# An antibody Fv against a Streptomycetaceae STAS domain protein

Target, a STAS domain-containing protein from Streptomycetaceae: MNTTEPLTITVQHSAPGRVVLTLSGPCDFETVDDLRRAADGALARVPAPQCLTLDFTAVDACDSSGLSAMIWIKRCTDTDGVQLHLVGLNQHQRQVMVITGLDGYLADALTGPCQDHGEETAAATAT

Starting Fv, with each chain numbered sequentially: VH: EVQLVESGGGLVQPGGSLRLSCAASGLTIRSAGMSWVRQAPGKGLEWVSVFLPNGETNNADSVKGRFTISRDNSKNTLYLQMNSLRAEDTAVYYCARVRSRIGFDVWGQGTTVTVSS VL: DIQMTQSPSSLSASVGDRVTITCRASQSIGNSLNWYQQKPGKAPKLLIYAASNLASGVPSRFSGSGSGTDFTLTISSLQPEDFAIYYCQELNMIFLTFTFGPGTKVDIK

Here is the predicted structure of the unmutated complex.
Amino acid sequence: MNTTEPLTITVQHSAPGRVVLTLSGPCDFETVDDLRRAADGALARVPAPQCLTLDFTAVDACDSSGLSAMIWIKRCTDTDGVQLHLVGLNQHQRQVMVITGLDGYLADALTGPCQDHGEETAAATAT
Amino acid sequence: EVQLVESGGGLVQPGGSLRLSCAASGLTIRSAGMSWVRQAPGKGLEWVSVFLPNGETNNADSVKGRFTISRDNSKNTLYLQMNSLRAEDTAVYYCARVRSRIGFDVWGQGTTVTVSS
Amino acid sequence: DIQMTQSPSSLSASVGDRVTITCRASQSIGNSLNWYQQKPGKAPKLLIYAASNLASGVPSRFSGSGSGTDFTLTISSLQPEDFAIYYCQELNMIFLTFTFGPGTKVDIK
């Protein structure tokens, strides 16, 4: 459908095991399936990524469908042992997360960059 | 390269207990979603249980309260503790890796559990 | 819980035939639907993920389509090695449930 503003998503591989989805445009009911499909592609990689970053810097509007997609992505990354990182959220988006309590659920994703263990992490790490 | 090998199946009486093991090689179960799936003789596949990297688990309703999924990261092994076994638990039990958007992409060859007098 | 159904329960077809198998979910599952192939005495093998994506190493004669409640697996030109049972499966990441359909048996005439 070309009559609505599209969501454009750029996929970047900044390092082995790191995937960045850079979003531009609205993230709402009419566009959120594009975000879900991009996340599908990132999480379906072989080998799986260690870190998935969603960059919202160029996203002005994000409604409840966009928030639901973030929750769903968080669940998928938890299942796969993938770190999720959310960047570029504006003040309004952050305040909505506080009001809805999503800031707690997404806390790890909101408060720090992905931990970089490198490609050569030892397999026999004792902990 | 990636292998999952189930063991611990056998014949057990109704009401008995059995523990299944799934030894993994070529993947690290600490960071992988893992699942058990069973198939009764001549029947379809039935999902049984899942264990996530973060320690979260879930069981199918048919086995809740009787089966417990667990893992030992130091042995790279997944377990299924089966208690209060019933005849309908008779099946081949498969271990599988779960990826959220790909699904069950790696499977073991299964171990057979028979619950009979 | 979501109920999954498959149609037909079994079918017979000749080598070279186009085969279509359907899967229906009792409520919408988006594109969170996989297809598996299981040959006699073997573990299941992933064919299709996220409704329409071909898994690694799966021949291009297999394809998946659909979204919401109605899904289709198509084999464009049936081969002798495609004798198997085919299962659909819903992946529910919110509730952590992974419900399989009852299966469709494909026999070669």
């Amino acid at each position: 459908m070309n009559t609505t503003e599209p969501l454009t998503i750029t996929v970047q591989h900044s390092a082995p095991g790191r995937v960045v989805l850079t979003l531009s445009g609205p993230c709402d009911f009419e566009t959120v399936d594009d975000l879900r499909r991009a996340a599908d592609g990132a999480l379906a990689r072989v080998p799986a990524p260690q870190c998935l970053t969603l960059d919202f810097t160029a996203v002005d509007a994000c409604d409840s469908s966009g928030l639901s997609a973030m929750i769903w992505i968080k669940r998928c990354t938890d299942t796969d042992g993938v770190q999720l990182h959310l960047v570029g959220l504006n003040q309004h988006q952050r305040q909505v997360m506080v009001i809805t309590g999503l800031d707690g659920y997404l806390a790890d994703a909101l408060t720090g960059p992905c931990q970089d263990h490198g490609e050569e992490t030892a397999a026999a790490t004792a902990t | 390269e990636v292998q999952l090998v189930e063991s611990g199946g056998g014949l057990v009486q109704p009401g008995g207990s059995l523990r299944l093991s799934c030894a993994a090689s070529g993947l690290t179960i600490r960071s992988a979603g893992m699942s058990w799936v069973r198939q009764a003789p001549g029947k379809g596949l039935e999902w049984v249980s899942v264990f996530l990297p973060n320690g979260e688990t879930n069981n199918a309703d048919s086995v809740k309260g009787r089966f417990t999924i667990s893992r030992d990261n130091s042995k790279n092994t997944l377990y299924l503790q089966m208690n209060s076994l019933r005849a309908e638990d008779t099946a081949v039990y498969y271990c599988a890796r779960v990826r959220s958007r790909i699904g069950f992409d790696v499977w073991g060859q299964g171990t057979t559990v028979t619950v009979s007098s | 819980d979501i109920q999954m159904t498959q149609s037909p329960s079994s079918l017979s077809a000749s080598v070279g035939d186009r085969v279509t198998i359907t899967c229906r979910a009792s409520q919408s599952i988006g594109n969170s639907l996989n297809w598996y192939q299981q040959k006699p005495g073997k573990a299941p093998k992933l064919l299709i993920y996220a409704a329409s994506n071909l898994a690694s190493g799966v021949p291009s004669r297999f394809s998946g389509s659909g979204s919401g409640t109605d899904f289709t697996l198509t084999i464009s030109s049936l081969q002798p090695e495609d004798f198997a049972i085919y299962y659909c499966q819903e992946l529910n990441m919110i509730f952590l449930t992974f419900t399989f359909g009852p299966g469709t048996k494909v026999d070669i005439k």

Every structure and every effect on binding described here came from computation rather than experiment.

## The edge of the interface

As a result of the light-chain mutation L:G30N, predicted affinity rose. Neither glycine nor asparagine at this CDR-L1 position kept a steady contact with the target, so the contacts did not explain the gain. The mutant became the baseline, the best design so far.

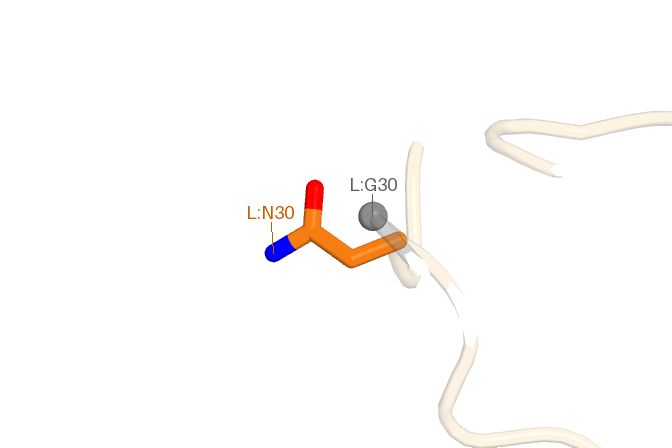
L:G30N, with no target residue near enough to draw; close-ups show old side chains in gray, new ones in orange and target residues in blue. The close-ups each come from a single predicted structure, whose polar contacts are dashed; a bond that most other predictions lack is treated as absent in the text.

Against this baseline, the heavy-chain mutation H:S31N together with L:S52D was predicted to make a better binder. H:Asn31 in CDR-H1 only grazed the target's Asp80 and Gly81 (target residues carry no prefix), as serine had. Position L:52 in CDR-L2 made no lasting contact in either form. The cause was unclear, and both mutations were carried forward.

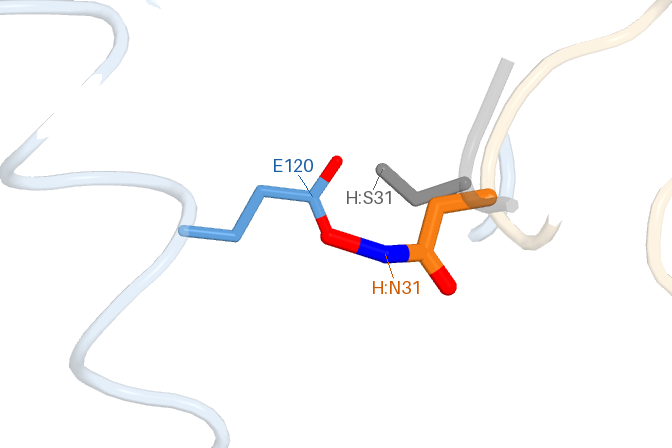
H:S31N, shown with target Glu120.

## The heavy-chain loops and CDR-L3

When H:G33A was paired with H:R99T, predicted binding went down sharply. H:Gly33 in CDR-H1 had formed a backbone-to-backbone hydrogen bond with Thr79, which alanine exchanged for packing. H:Arg99 in CDR-H3 had hydrogen-bonded to the backbone of Leu43 and Arg45 and lain against Ala48, whereas the much shorter threonine merely brushed Thr79 and Asp80. H:Arg101 also left Leu43 and Trp72 for Ala44, which H:Ile102 released. Loosening of CDR-H3 was a plausible cause, although this mutant could not separate the two mutations. Neither was kept.

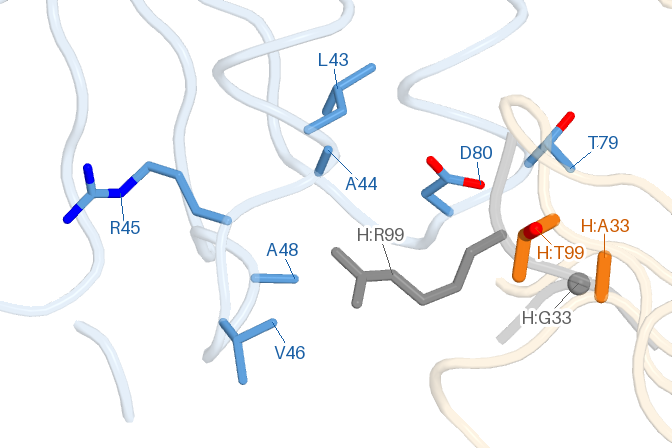
H:R99T and H:G33A, with target residues including Leu43, Arg45, Ala48, Thr79 and Asp80.

The combination of H:N54S and L:I94D registered a predicted gain in affinity. In CDR-H2, H:Asn54 had scarcely reached Asp78, but serine hydrogen-bonded to it, with a further bond involving the backbone. In CDR-L3, L:Asp94 retained isoleucine's packing on Trp72 and backbone hydrogen bond to Arg75, and added a salt bridge to Arg36. Each new side chain thus suited a charged partner, though neither could take sole credit.

The pose also shifted. H:Pro53 moved from Gly81 to Asp78, H:Glu56 gained a hydrogen bond to Tyr105 while nearing the like-charged Asp78, and H:Arg99 lost its bonds to Leu43 and Arg45. This mutant became the baseline.

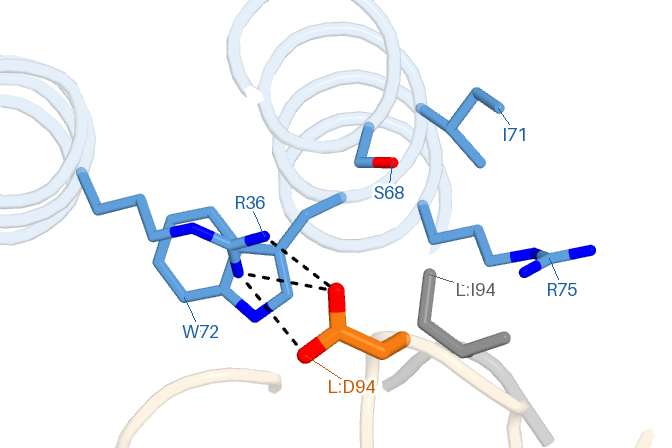
L:I94D, with target Arg36, Ser68, Ile71, Trp72 and Arg75.

## The surface around Asp78 and Thr79

With H:L52S in place, the target was predicted to be engaged far less well. The CDR-H2 leucine had rested against Asp78 and Thr79, which the small, polar serine hardly reached. The pose moved, and the hydrogen bonds from H:Ser54 to Asp78 and from H:Glu56 to Tyr105 disappeared. Leucine's nonpolar bulk probably held the loop where those bonds could form, and it was retained.

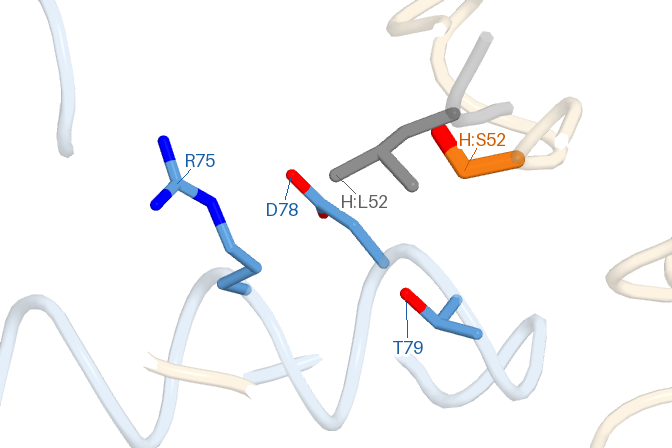
H:L52S, with target Arg75, Asp78 and Thr79.

Predicted binding after H:G33A alone was about the same. Alanine again replaced glycine's backbone hydrogen bond with packing on Thr79, while H:Val98 lost its contact with that residue. The exchange appeared roughly even, and the baseline kept glycine.

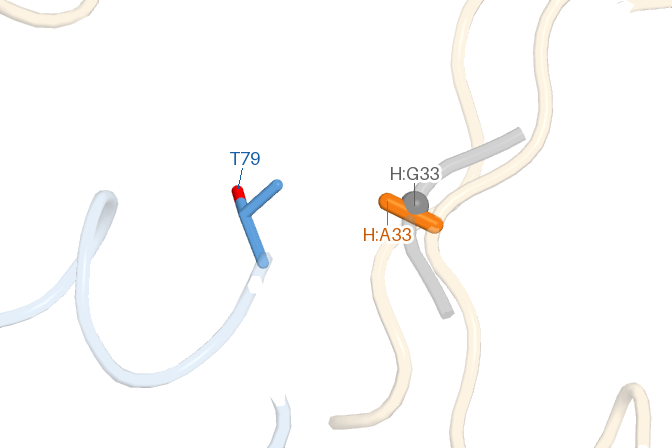
H:G33A, with target Thr79.

As a result of H:L52Q, predicted affinity was lost, though less than with serine. Glutamine still packed against Asp78 and Thr79, and it added hydrogen bonds to Thr79 and the Arg75 backbone. Those bonds may not have repaid the cost of stripping water from a polar amide. Together, the two substitutions suggested that the site favored both bulk and nonpolar character, and leucine stayed.

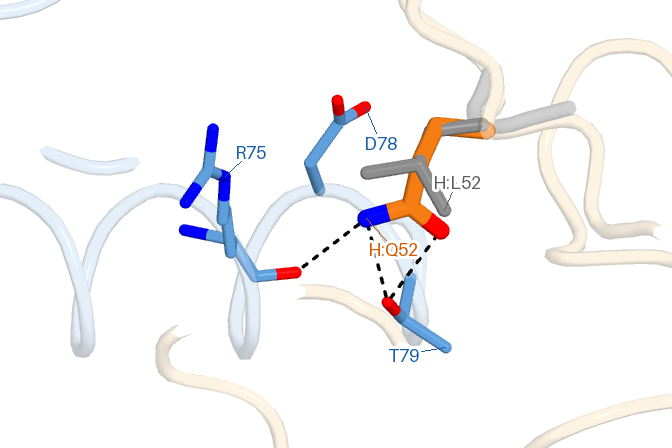
H:L52Q, with target Arg75, Asp78 and Thr79.

## CDR-H3 and its surroundings

Against the baseline, H:R99T alone was predicted to leave the binder essentially unchanged. In the shifted pose, arginine only skimmed Thr79 and Asp80, as did threonine. The earlier steep loss with H:G33A may therefore have reflected arginine bonds that existed only in the older pose, although the pair was not retested. The mutation was not adopted.

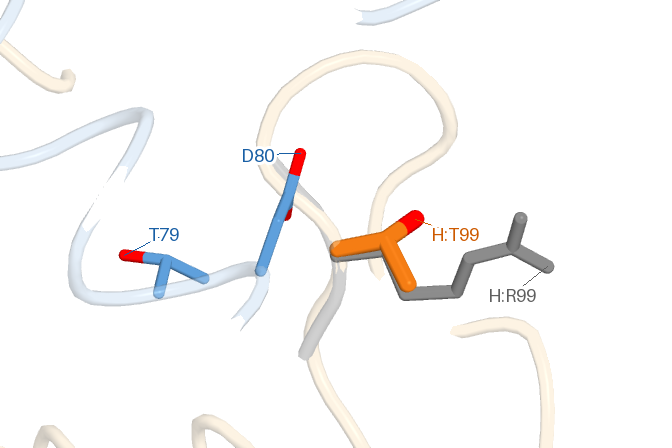
H:R99T, with target Thr79 and Asp80.

When H:R99T was joined by H:D105L, predicted binding stayed put. H:Thr99 remained marginal, and position H:105 in CDR-H3 had no steady target contact as aspartate or leucine. H:Ser100 lost its packing on Thr79 without evident cost. The baseline stood.

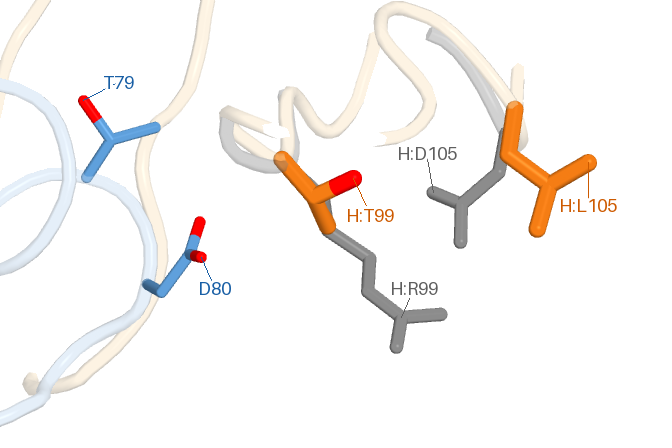
H:R99T and H:D105L, with target Thr79 and Asp80.

The pairing of H:T28I with H:S100T registered a large predicted loss of affinity. Isoleucine gave up a faint CDR-H1 contact with Thr127. In CDR-H3, H:Thr100 preserved serine's packing on Cys76 and Thr79 and its hydrogen bonds to Asp80, and also packed on Asp80. L:Met93 gained a backbone hydrogen bond to Arg75, but H:Leu52 and H:Ser54 both lost their hold on Asp78.

Threonine's extra methyl group may have nudged CDR-H2 away, although the effect of H:T28I could not be excluded. Both mutations were dropped.

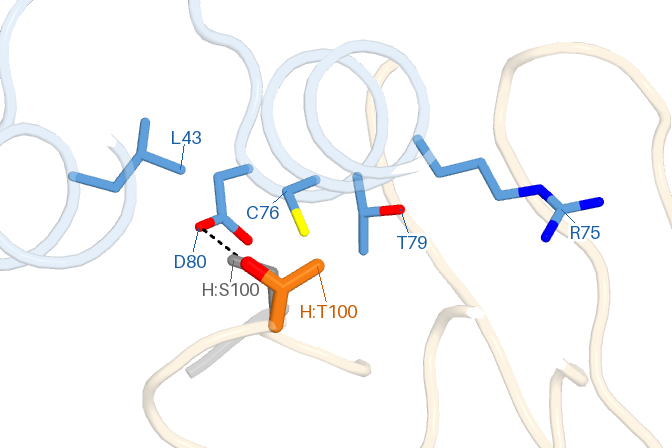
H:S100T, with target Leu43, Arg75, Cys76, Thr79 and Asp80.

## The CDR-L3 and CDR1 side chains

With L:F98Y in place, the target was predicted to be engaged about as well as by the baseline. Neither aromatic residue at this CDR-L3 position made steady contact, so the added hydroxyl had no target partner. L:Met93 picked up a backbone hydrogen bond to Arg75 to no clear benefit, and phenylalanine was kept.

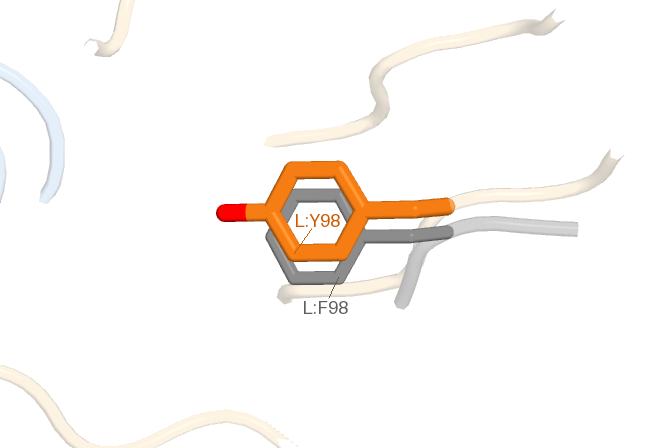
L:F98Y, with no target residue close enough to be drawn.

Predicted binding after the reversion H:N31S was much the same. In the current pose, H:Asn31 formed a backbone-to-backbone hydrogen bond with Gly81, whereas serine only lightly touched Thr79, Asp80 and Gly81. That bond seemed to contribute little, though asparagine remained in the baseline.

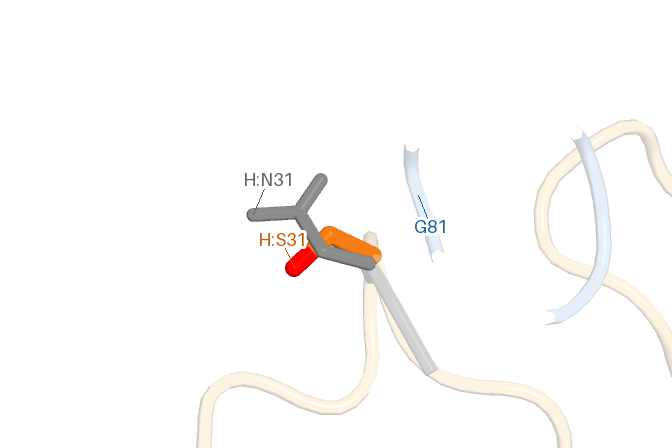
H:N31S, with target Gly81.

As a result of H:G33A combined with L:S32Y, predicted affinity was neither clearly gained nor lost. Alanine made its usual trade at Thr79. In CDR-L1, where serine had made no steady contact, the larger tyrosine reached Trp72, while L:Met93 stopped packing on Arg75. The new aromatic contact may simply have offset that loss, and neither mutation was carried forward.

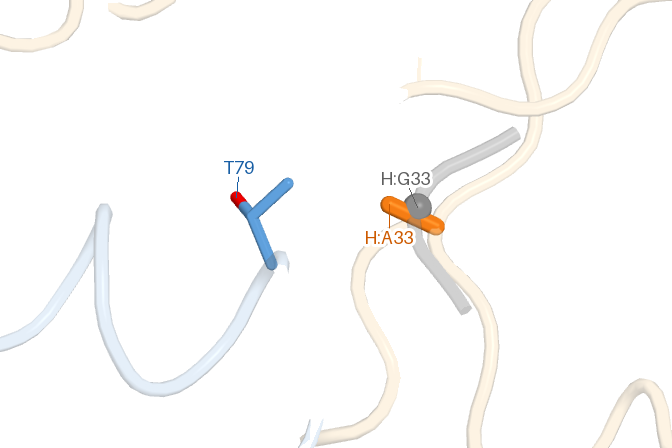
H:G33A, with target Thr79.

Against the baseline, H:N31D with the reversion L:D94I was predicted to make a poorer binder. H:Asp31 lost the backbone bond to Gly81 and placed a negative charge near Asp80. L:Ile94 kept the contacts with Trp72 and Arg75 but could not form the salt bridge to Arg36. Since serine at H:31 had shed the same backbone bond harmlessly, the missing salt bridge, charge repulsion or both were likelier causes. The mutant was set aside.

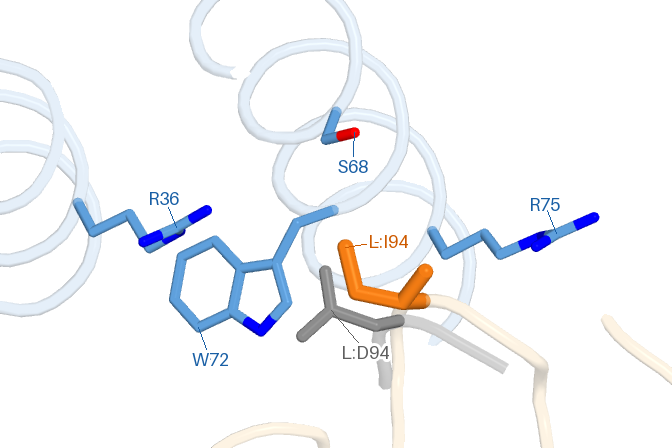
L:D94I, with target Arg36, Ser68, Trp72 and Arg75.

## The whole interface

The best design carried H:S31N, H:N54S, L:G30N, L:S52D and L:I94D. It was predicted to bind far better than the starting Fv, and its interface was modelled with confidence.

Final sequence: VH: EVQLVESGGGLVQPGGSLRLSCAASGLTIRNAGMSWVRQAPGKGLEWVSVFLPSGETNNADSVKGRFTISRDNSKNTLYLQMNSLRAEDTAVYYCARVRSRIGFDVWGQGTTVTVSS VL: DIQMTQSPSSLSASVGDRVTITCRASQSINNSLNWYQQKPGKAPKLLIYAADNLASGVPSRFSGSGSGTDFTLTISSLQPEDFAIYYCQELNMDFLTFTFGPGTKVDIK

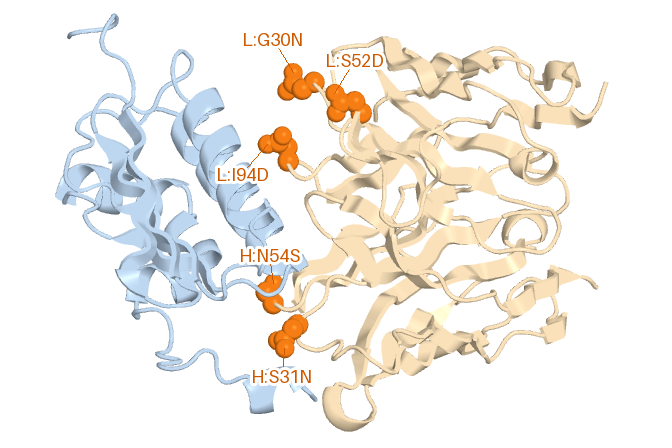
The final complex, with the target in pale blue, the binder in pale orange and side chains that differ from the start as orange spheres.

The predictions favored a binder centered on the target's largely helical stretch from Arg75 to Asp80. They called for a bulky nonpolar side chain at H:52 against Asp78 and Thr79, and supported small hydroxyl side chains at H:54 and H:100 to bond with Asp78 and Asp80. An acid at L:94 suited Arg36, although the evidence for these last three positions came from paired mutations.

Salt bridges from H:Glu56 to Arg75 and from H:Arg101 to Asp40, with nonpolar packing by H:Pro53, L:Met93 and L:Leu96, supported this core but were not tested directly. Positions H:33, H:99 and L:98 tolerated the single substitutions tried in the final pose. The predictions argued against a small or polar residue at H:52 and against changes that pulled CDR-H2 off Asp78, and more tentatively against a branched residue at H:100 or an acid at H:31. Extra hydrogen bonds or packing did not by themselves bring stronger predicted binding.